# Antibody variants against an XRE family transcriptional regulator

A tyrosine in a loop between two helices is the only aromatic residue of the site examined here, and much of the surface around it is charged. The target is a DNA-binding transcriptional regulator of the XRE family from the Chryseobacterium group, and the binder is an antibody Fv.

Target sequence: MQLRIKEVAKRKGYTMVRLSEILKLDATTMSRYNSGTVEPPLSRLEQIAKELDCEIVELLPVGEKFGHWEINGEWLGIRKK

Starting design: VH: QVQLQESGPGLVKPSETLSLTCTVSGFTVSRYDHHWVRQAPGKGLEWLGVIGKLEHTMYNTPFTSRLTISVDTSKNQFSLKLSSVTAADTAVYYCARAYQNVIDHWGQGTLVTVSS VL: EIVLTQSPDFQSVTPKEKVTITCRASQSVDFALHWYQQKPDQSPKLLIKHVDTLESGIPSRFSGSGSGTDFTLTINSLEAEDAATYYCQQSYRLPITFGQGTKLEIK

In silico complex, binder last:
């Protein structure tokens, strides 16, 4: 399951390198979390969301029936397509 | 309005510990990253370290053995201690706030002189 | 450590002229490059974040551009109050580093 860590981090002004440093993670592990090659613990997703000042659900894909709704760089929620 | 103010002794003897406190207002200290940066007289800016929202500290390499940055959320303050100071540590010390990985507000700065 | 090299170190300029200051990074800093203004005896002030985003309250005569390793701060019509030292700063990775500064003076 590919996550949205890189996309949300960029929107919030973080490079993946810097985010990895803050969380005491190597950049390879963070990349694997984002690509879905390695599944992160939920506690790690909480830390990522807290650092990025976002909700955990912003980091998750929402399937084909729903989409993340965003206006002018502000995330407004998840809506049915 | 966002404000940061450094406080502490302006004169420190060599080999002693430099101790500064940054008092913040207009925001909650725990929601931002907090940096210390210094500037020797007539010189450029030197980053010392940061304490982040998750309270992890990260220090610039020359200072890792001497520097401690801490936060006191109950007082809305963060602090710097630099041990074993020498004349080379004479500088204006700034506390600063970062939002979204950008330092966006700086304190007024306080000159600390290390002298016998 | 990422070294930021500014050019020029010093420039004496006439009011109303266009001023260009460059910052070159020793490796890519992506979008994580920022510009600060420091007037004499004052703390630094954020001008531009993330290469080209003007901070609130900063006059529109200031602009930023660049990518990767080469960045530019432009003052399109210099005002007397713009006499200051200007620093670029990267937040791509630790340690956070600043350029050596560019001092602007008014002729």
């Amino acid at each position: 399951m590919q996550l949205r860590i890189k996309e949300v981090a960029k929107r919030k002004g973080y490079t993946m390198v810097r985010l990895s440093e803050i969380l005491k993670l190597d950049a390879t592990t963070m990349s694997r979390y984002n690509s879905g090659t390695v599944e992160p613990p939920l506690s790690r997703l909480e830390q990522i969301a807290k650092e990025l000042d976002c909700e955990i659900v912003e980091l998750l894909p929402v399937g084909e029936k729903f989409g993340h709704w965003e206006i002018n760089g502000e995330w407004l929620g998840i809506r049915k397509k | 309005q966002v404000q940061l103010q450094e406080s502490g002794p302006g004169l420190v003897k060599p080999s002693e510990t430099l101790s500064l406190t940054c008092t913040v207002s207009g925001f909650t200290v725990s929601r931002y990253d907090h940096h210390w940066v210094r500037q020797a007289p007539g010189k450029g800016l030197e980053w010392l370290g940061v304490i982040g929202k998750l309270e992890h500290t990260m220090y610039n390499t020359p200072f890792t053995s001497r520097l401690t940055i801490s936060v006191d959320t109950s007082k809305n303050q963060f602090s710097l201690k630099l041990s074993s100071v020498t004349a080379a540590d004479t500088a204006v010390y700034y506390c600063a706030r970062a939002y979204q990985n950008v330092i966006d507000h700086w304190g007024q700065g306080t000159l600390v002189t290390v002298s016998s | 450590e990422i070294v930021l090299t500014q050019s020029p170190d010093f420039q004496s300029v006439t009011p109303k002229e266009k001023v260009t200051i460059t910052c070159r990074a020793s490796q890519s800093v992506d979008f994580a490059l920022h510009w600060y203004q420091q007037k004499p005896d004052q703390s630094p002030k954020l001008l531009i974040k993330h290469v080209d985003t003007l901070e609130s309250g900063i006059p529109s005569r200031f602009s930023g551009s660049g990518s990767g390793t080469d960045f530019t701060l432009t003052i399109n019509s210099l005002e007397a109050e713009d006499a200051a030292t200007y620093y670029c700063q990267q937040s791509y990775r630790l340690p956070i580093t600043f350029g050596q500064g560019t001092k602007l003076e008014i002729k």

However believable they look, the structures and binding effects described here are computed, not measured. Numbering is sequential along each chain and follows no antibody scheme. Binder residues are labelled heavy or light, and each variant is made from the running best and compared with it.

In the starting design, the light chain covers the target from the loop around Tyr14 to helical Glu21. Heavy CDR-H3 meets target Lys12 and Tyr14, CDR-H2 reaches target Ile22, Lys24, Lys50 and Glu51, and heavy Arg31 pairs with target Asp53.

## Along the target helix bearing Arg18 and Ile22

The edit of light Ile96 to Val shortens a CDR-L3 residue that has no stable contact with the target. Predicted binding is essentially unchanged, and the starting design remains the running best. The valine grazes target Arg18, and heavy His56 picks up target Leu23, but these adjustments seem too small to matter in this setting.

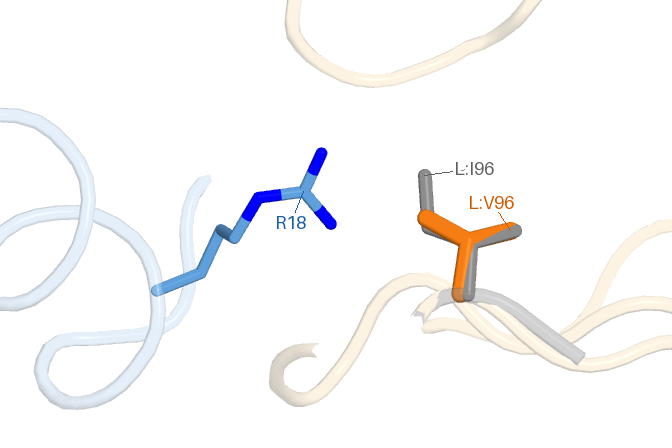
Light Ile96 to Val, with the old side chain in gray, the new one in orange and target Arg18 in blue. The close-ups each come from a single predicted structure, whose polar contacts are dashed; the text follows the consensus of the predictions, so the two can differ.

Heavy His56 to Val replaces a CDR-H2 ring that hydrogen-bonds to the backbone of target Ile22 and lies against target Lys24. The modelled interface holds level, and the edit is not kept. Valine retains the lysine contact but cannot make the bond, while heavy Asn101 gains one to the backbone of target Gly13. The histidine's bond may be worth little, or the new one may offset its loss.

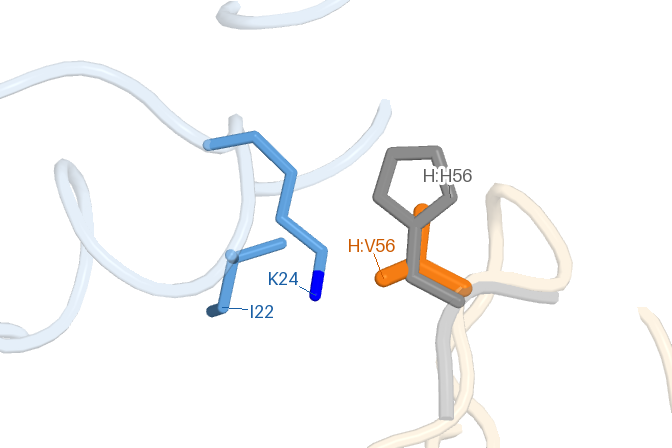
Heavy His56 to Val beside target Ile22 and Lys24.

In the same loop, heavy Gly52 to Ser adds a side chain where there is no lasting target contact. The modelled interface improves greatly, and this variant becomes the running best. The serine only brushes target Ile22 and Glu51, but heavy His56 now reaches target Leu23 and heavy Asn101 bonds to the backbone of target Gly13. Each of those two gains also appears in a neutral variant above, so the contacts hardly explain so large an effect. Serine may instead steady CDR-H2 by limiting the backbone freedom that glycine allows.

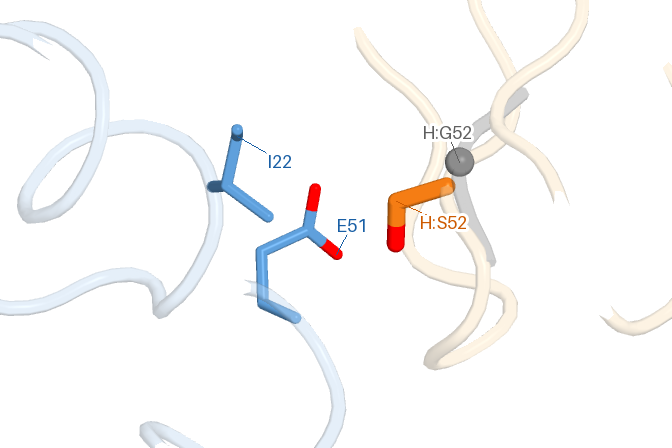
Heavy Gly52 to Ser with target Ile22 and Glu51.

Heavy His35 to Tyr enlarges a CDR-H1 residue that makes no consistent contact with the target. The edit leaves predicted binding about where it was and is set aside. The longer side chain hydrogen-bonds to target Arg18, and heavy Lys53 bonds to target Tyr14. Heavy Val50 and Ser52 take over from heavy Met58 against target Ile22. A new hydrogen bond need not bring a net gain, perhaps because its partners must give up water.

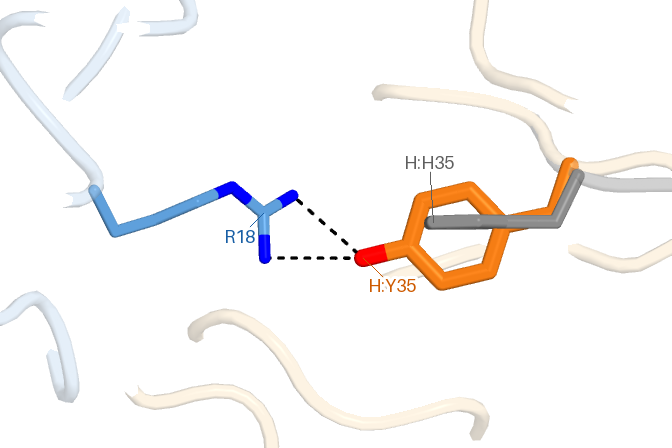
Heavy His35 to Tyr near target Arg18.

Heavy His56 to Tyr puts a larger ring in place of the histidine, which now touches target Leu23 and Lys24 and bonds to the backbone of target Ile22. The modelled interface neither improves nor deteriorates, so histidine stays. Tyrosine keeps both packing contacts and trades the backbone bond for one to target Gln47. Together with the valine result, this suggests a tolerant position where several side chains can lean on target Lys24.

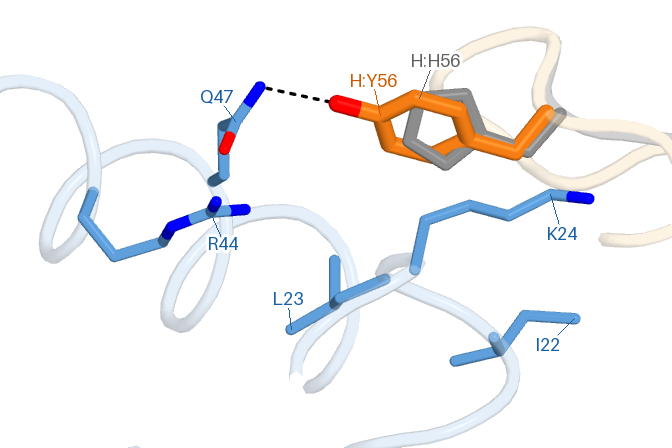
Heavy His56 to Tyr among target Ile22, Leu23, Lys24, Arg44 and Gln47.

## Target Asp53 and the loop around Tyr14

Heavy Tyr99 to Arg introduces a positive charge at a CDR-H3 position that lightly touches target Asp53. This is predicted to weaken binding, and the tyrosine is retained. The arginine forms no stable contact with the aspartate or any other target residue, although heavy Lys53 gains a hydrogen bond to target Tyr14 and a salt bridge to target Glu51. The ring may support the shape of CDR-H3 in a way that a flexible, unpaired charge cannot.

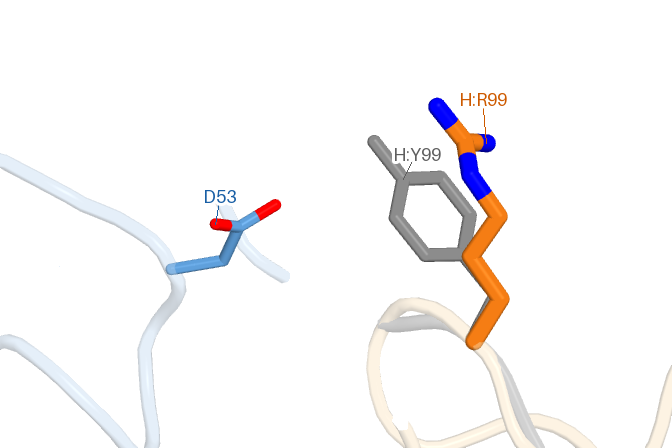
Heavy Tyr99 to Arg with target Asp53.

Light Phe31 to Ile removes the CDR-L1 ring that lies across target Lys10, Gly13, Tyr14 and Thr15. The modelled interface deteriorates, and the edit is dropped. Isoleucine holds none of these contacts, and light His50 also loses target Gly13. A shorter, branched side chain probably cannot cover the loop as a flat ring does.

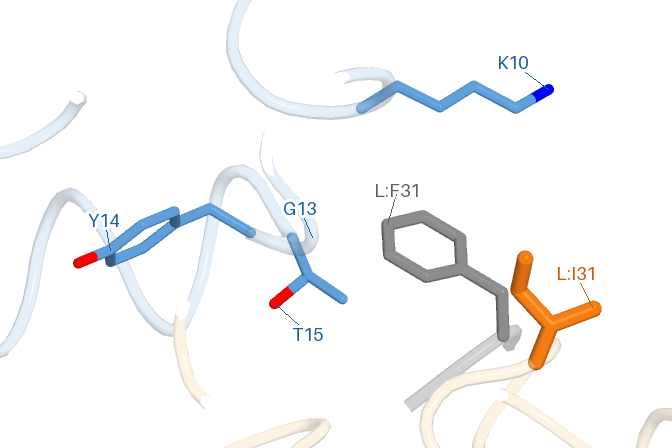
Light Phe31 to Ile at target Lys10, Gly13, Tyr14 and Thr15.

Light Phe31 to Trp offers a larger ring to the same stretch of the target. Binding is predicted to stay much the same, and phenylalanine remains. Tryptophan preserves the old ring's contacts. Heavy Lys53 and Asn101 gain polar contacts, while light His50 loses target Gly13. The loop appears to suit an aromatic face, which can approach closely where glycine has no side chain, but extra ring area adds nothing evident.

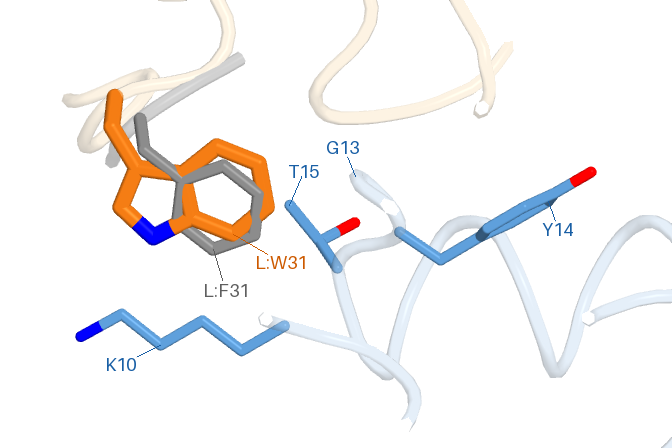
Light Phe31 to Trp at target Lys10, Gly13, Tyr14 and Thr15.

## Where both chains meet target Arg18

Light Ile96 to Val is now made with heavy Ser52 present, and the isoleucine still has no stable target contact. Here the edit is predicted to strengthen binding, giving a new running best. Valine again only grazes target Arg18, but heavy Asp33 and Lys53 hydrogen-bond to target Tyr14, and heavy Ser52 settles against target Ile22. Since the same edit is neutral with heavy Gly52, its benefit seems to depend on the serine. A smaller side chain here may let the heavy loops sit closer to the target.

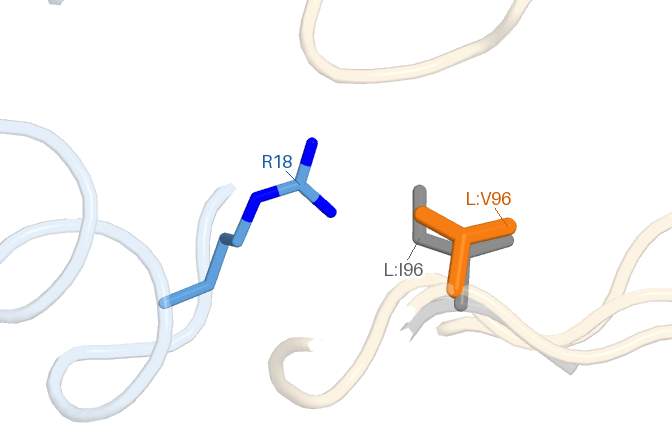
Light Ile96 to Val next to target Arg18.

One variant combines heavy His35 to Tyr, heavy Val102 to Ala and light His50 to Thr. Beforehand, heavy His35 skims target Arg18, heavy Val102 has no regular target partner, and light His50 rests on target Gly13. The modelled interface improves, and all three edits enter the running best. The new tyrosine hydrogen-bonds to target Arg18, while neither the alanine nor the threonine holds a target contact. Light Tyr92 gains a backbone bond with that arginine as light Ser91 loses one, and heavy Asp33 releases target Tyr14. Better engagement of the arginine is a possible cause, but no single edit can be credited, particularly as the tyrosine alone is neutral in an earlier background.

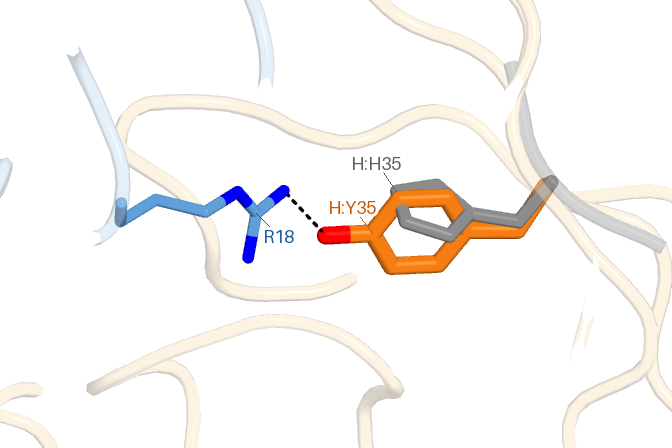
Heavy His35 to Tyr with target Arg18.

Heavy Asn101 to Tyr alters a CDR-H3 residue that sits against target Tyr14 and Arg18, hydrogen-bonding to that arginine and to the backbone of target Gly13. Predicted binding weakens sharply, and asparagine is kept. The tyrosine maintains the packing but makes neither bond. Heavy Gln100 gains contacts with target Lys12 and Tyr14, whereas heavy Lys53 loses its bond to target Tyr14 and light Phe31 loses target Lys10. This central position probably needs a compact polar group, with a bulky ring displacing its neighbours.

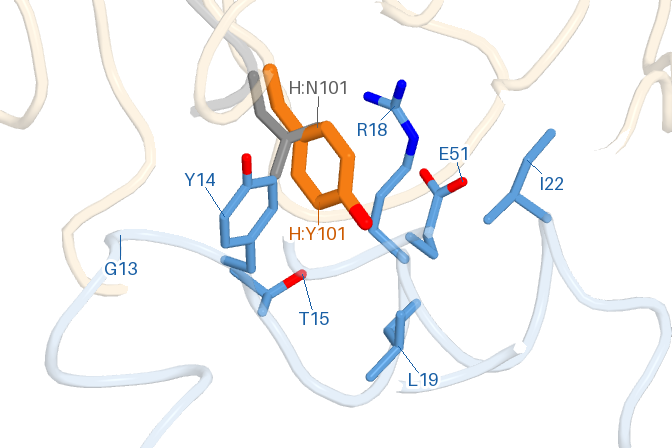
Heavy Asn101 to Tyr among target residues including Gly13, Tyr14, Thr15 and Arg18.

## The charged rim of the site

Heavy Arg31 to Lys, heavy Leu54 to Ser and light Arg93 to His are made together. In the running best, heavy Arg31 forms a salt bridge with target Asp53, heavy Leu54 lies along target Gln47 and Lys50, and light Arg93 touches target Val17 while pairing with target Glu21. The modelled interface deteriorates severely, and none of the edits is carried forward. The lysine keeps its salt bridge, the serine swaps packing for hydrogen bonds to target Glu51, and the histidine touches and hydrogen-bonds to target Glu21 without an ion pair. Among other shifts, heavy Lys53 loses its salt bridge to target Glu51. Lost charge pairing and lost nonpolar contact could both contribute, and their shares cannot be separated.

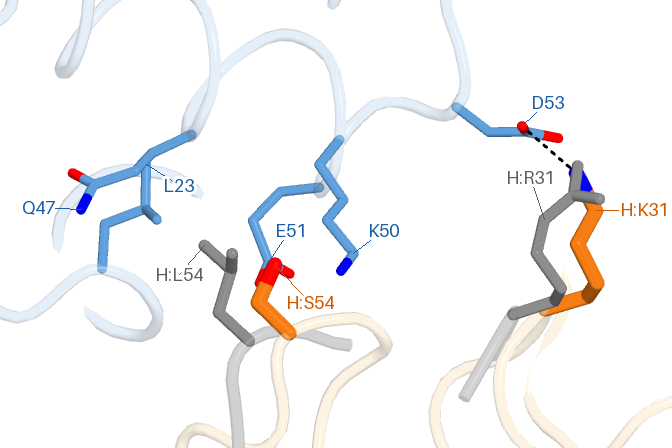
Heavy Leu54 to Ser and heavy Arg31 to Lys with target Leu23, Gln47, Lys50, Glu51 and Asp53.

Light Leu94 to Phe enlarges a CDR-L3 residue that rests against target Arg18 and Glu21 and bonds to the glutamate through its own backbone. No clear change in binding is predicted, so leucine stays. Phenylalanine keeps these contacts and extends to target Ile22, but heavy Val50 loses that isoleucine and heavy Met58 loses target Lys24. The ring seems to redistribute packing more than add to it.

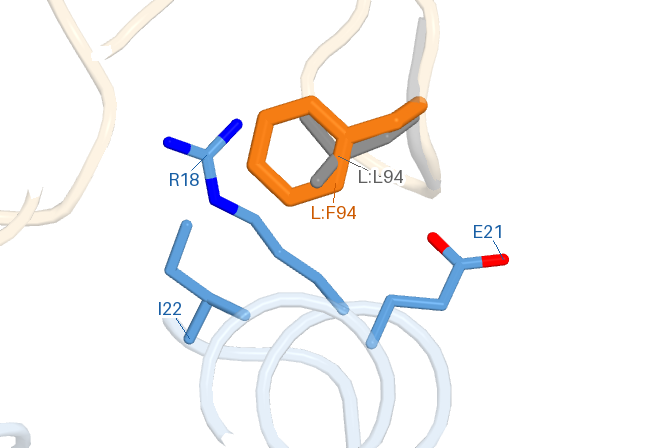
Light Leu94 to Phe beside target Arg18, Glu21 and Ile22.

Heavy Leu54 to Thr places a shorter, polar side chain where leucine contacts target Gln47 and Lys50. The edit is predicted to weaken binding and is discarded. Threonine touches target Lys50 and Glu51 and hydrogen-bonds to the latter, but no longer reaches target Gln47. Heavy Lys53 also slips off target Lys50. Leucine's cover of the nonpolar stems of these target side chains is probably worth more than an exposed hydrogen bond, a reading that also fits the serine-containing variant.

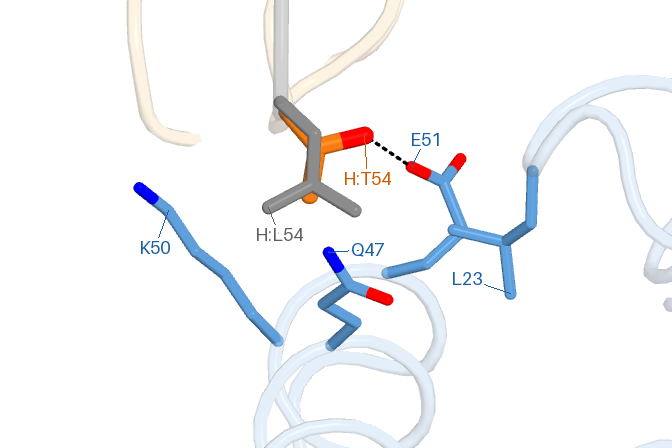
Heavy Leu54 to Thr with target Leu23, Gln47, Lys50 and Glu51.

Heavy Gln100 to Tyr changes the CDR-H3 residue that leans on target Lys12. The modelled interface is comparable, and the running best stands. Tyrosine keeps that contact, adds target Gly13 and hydrogen-bonds to the backbone of target Arg11. These additions may lie too close to solvent to count for much.

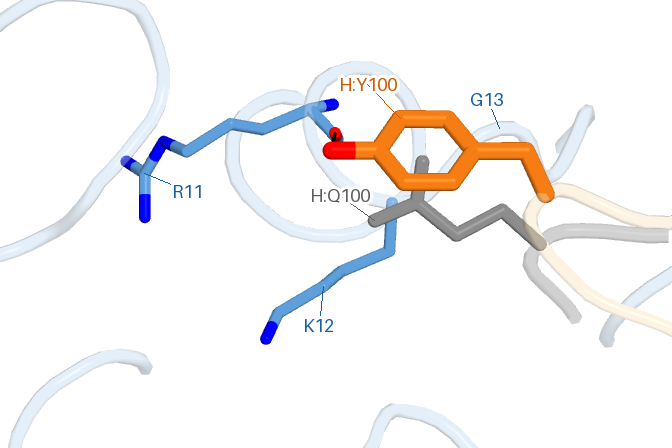
Heavy Gln100 to Tyr near target Arg11, Lys12 and Gly13.

Light Arg93 to Tyr substitutes a neutral ring for the side chain that contacts target Val17 and forms a salt bridge with target Glu21. Binding is predicted to weaken greatly, and arginine is retained. The variant cannot be placed reliably on the target, so its contacts are unknown. Loss of the charge pair is a reasonable inference, and the histidine-containing variant lacks that pair too.

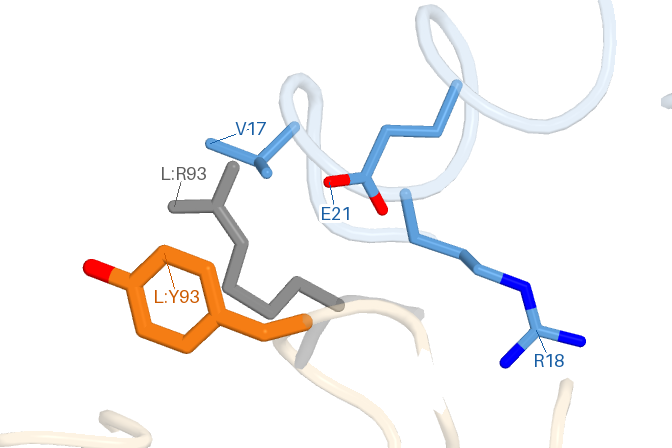
Light Arg93 to Tyr, laid onto the earlier design's pose, with target Val17, Arg18 and Glu21.

## Contacts with the target loops and Arg18

Heavy Arg31 to Tyr, heavy Thr57 to Lys and light Phe31 to Leu act on separate loops. Heavy Arg31 pairs with target Asp53, the backbone of heavy Thr57 bonds to target Lys24, and light Phe31 covers target Lys10, Gly13, Tyr14 and Thr15. A large deterioration of the modelled interface follows, and the set is rejected. The new lysine preserves the backbone bond, but neither the tyrosine nor the leucine stays in contact with the target. The leucine resembles isoleucine in losing the loop, yet the missing salt bridge or the added positive charge near target Lys24 could also be responsible.

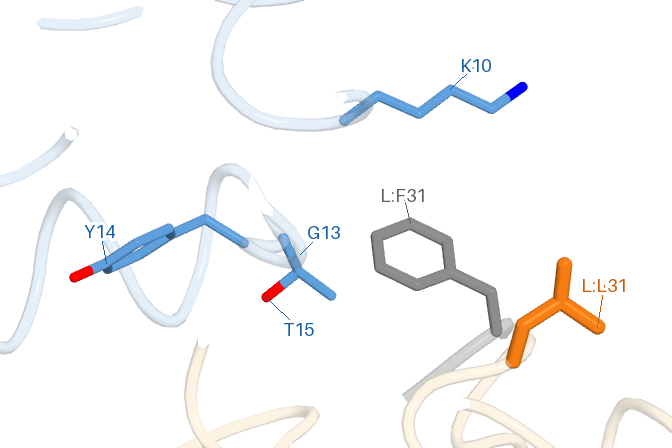
Light Phe31 to Leu at target Lys10, Gly13, Tyr14 and Thr15.

Light Val96 to Glu puts a negative charge at a position in marginal contact with target Arg18. Predicted binding is about the same, and valine is kept. The glutamate does form a salt bridge with the arginine, but the cost of stripping water from the charges may cancel their attraction.

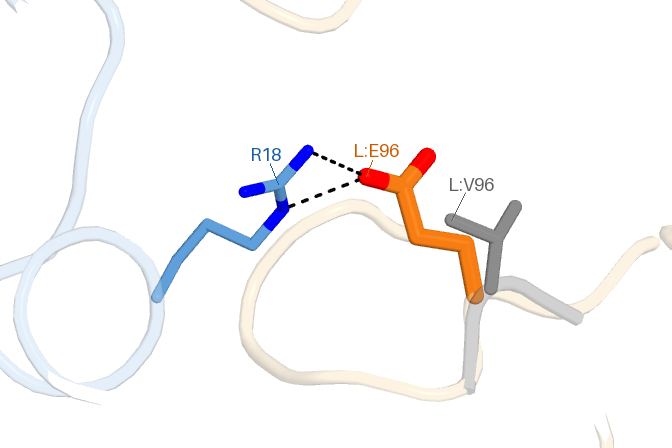
Light Val96 to Glu facing target Arg18.

## The interface as a whole

The overall best design carries heavy Gly52 to Ser, light Ile96 to Val, and the combination of heavy His35 to Tyr, heavy Val102 to Ala and light His50 to Thr. Its interface is modelled with confidence and is predicted to be far better than that of the starting design.

Final design: VH: QVQLQESGPGLVKPSETLSLTCTVSGFTVSRYDHYWVRQAPGKGLEWLGVISKLEHTMYNTPFTSRLTISVDTSKNQFSLKLSSVTAADTAVYYCARAYQNAIDHWGQGTLVTVSS VL: EIVLTQSPDFQSVTPKEKVTITCRASQSVDFALHWYQQKPDQSPKLLIKTVDTLESGIPSRFSGSGSGTDFTLTINSLEAEDAATYYCQQSYRLPVTFGQGTKLEIK

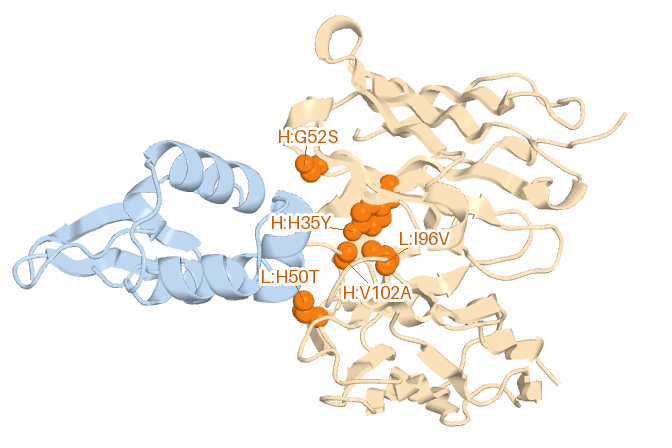
The whole final complex, with the target in pale blue, the binder in pale orange and side chains that differ from the start as orange spheres.

The predictions favor a binder that lays an aromatic ring from light position 31 over the target's Tyr14 loop and keeps a compact hydrogen-bonding residue, heavy Asn101, between target Gly13 and Arg18. At the rim, they favor light Arg93 opposite target Glu21 and nonpolar heavy Leu54 along target Gln47 and Lys50. Heavy Arg31 supplies a positive partner for target Asp53, although its value is never tested alone. Residues with little direct contact also matter: serine is strongly preferred to glycine at heavy 52, valine to isoleucine at light 96 once that serine is present, and tyrosine to arginine at heavy 99. Heavy Tyr35, heavy Ala102 and light Thr50 are supported only as a group.

Heavy positions 56 and 100 and light position 94 accept the replacements tried without a predicted gain. The predictions disfavor aliphatic side chains at light 31, a bulky ring at heavy 101, short polar residues at heavy 54 and loss of the positive charge at light 93. They favor preserving this fit of shape and charge over adding an isolated hydrogen bond or salt bridge.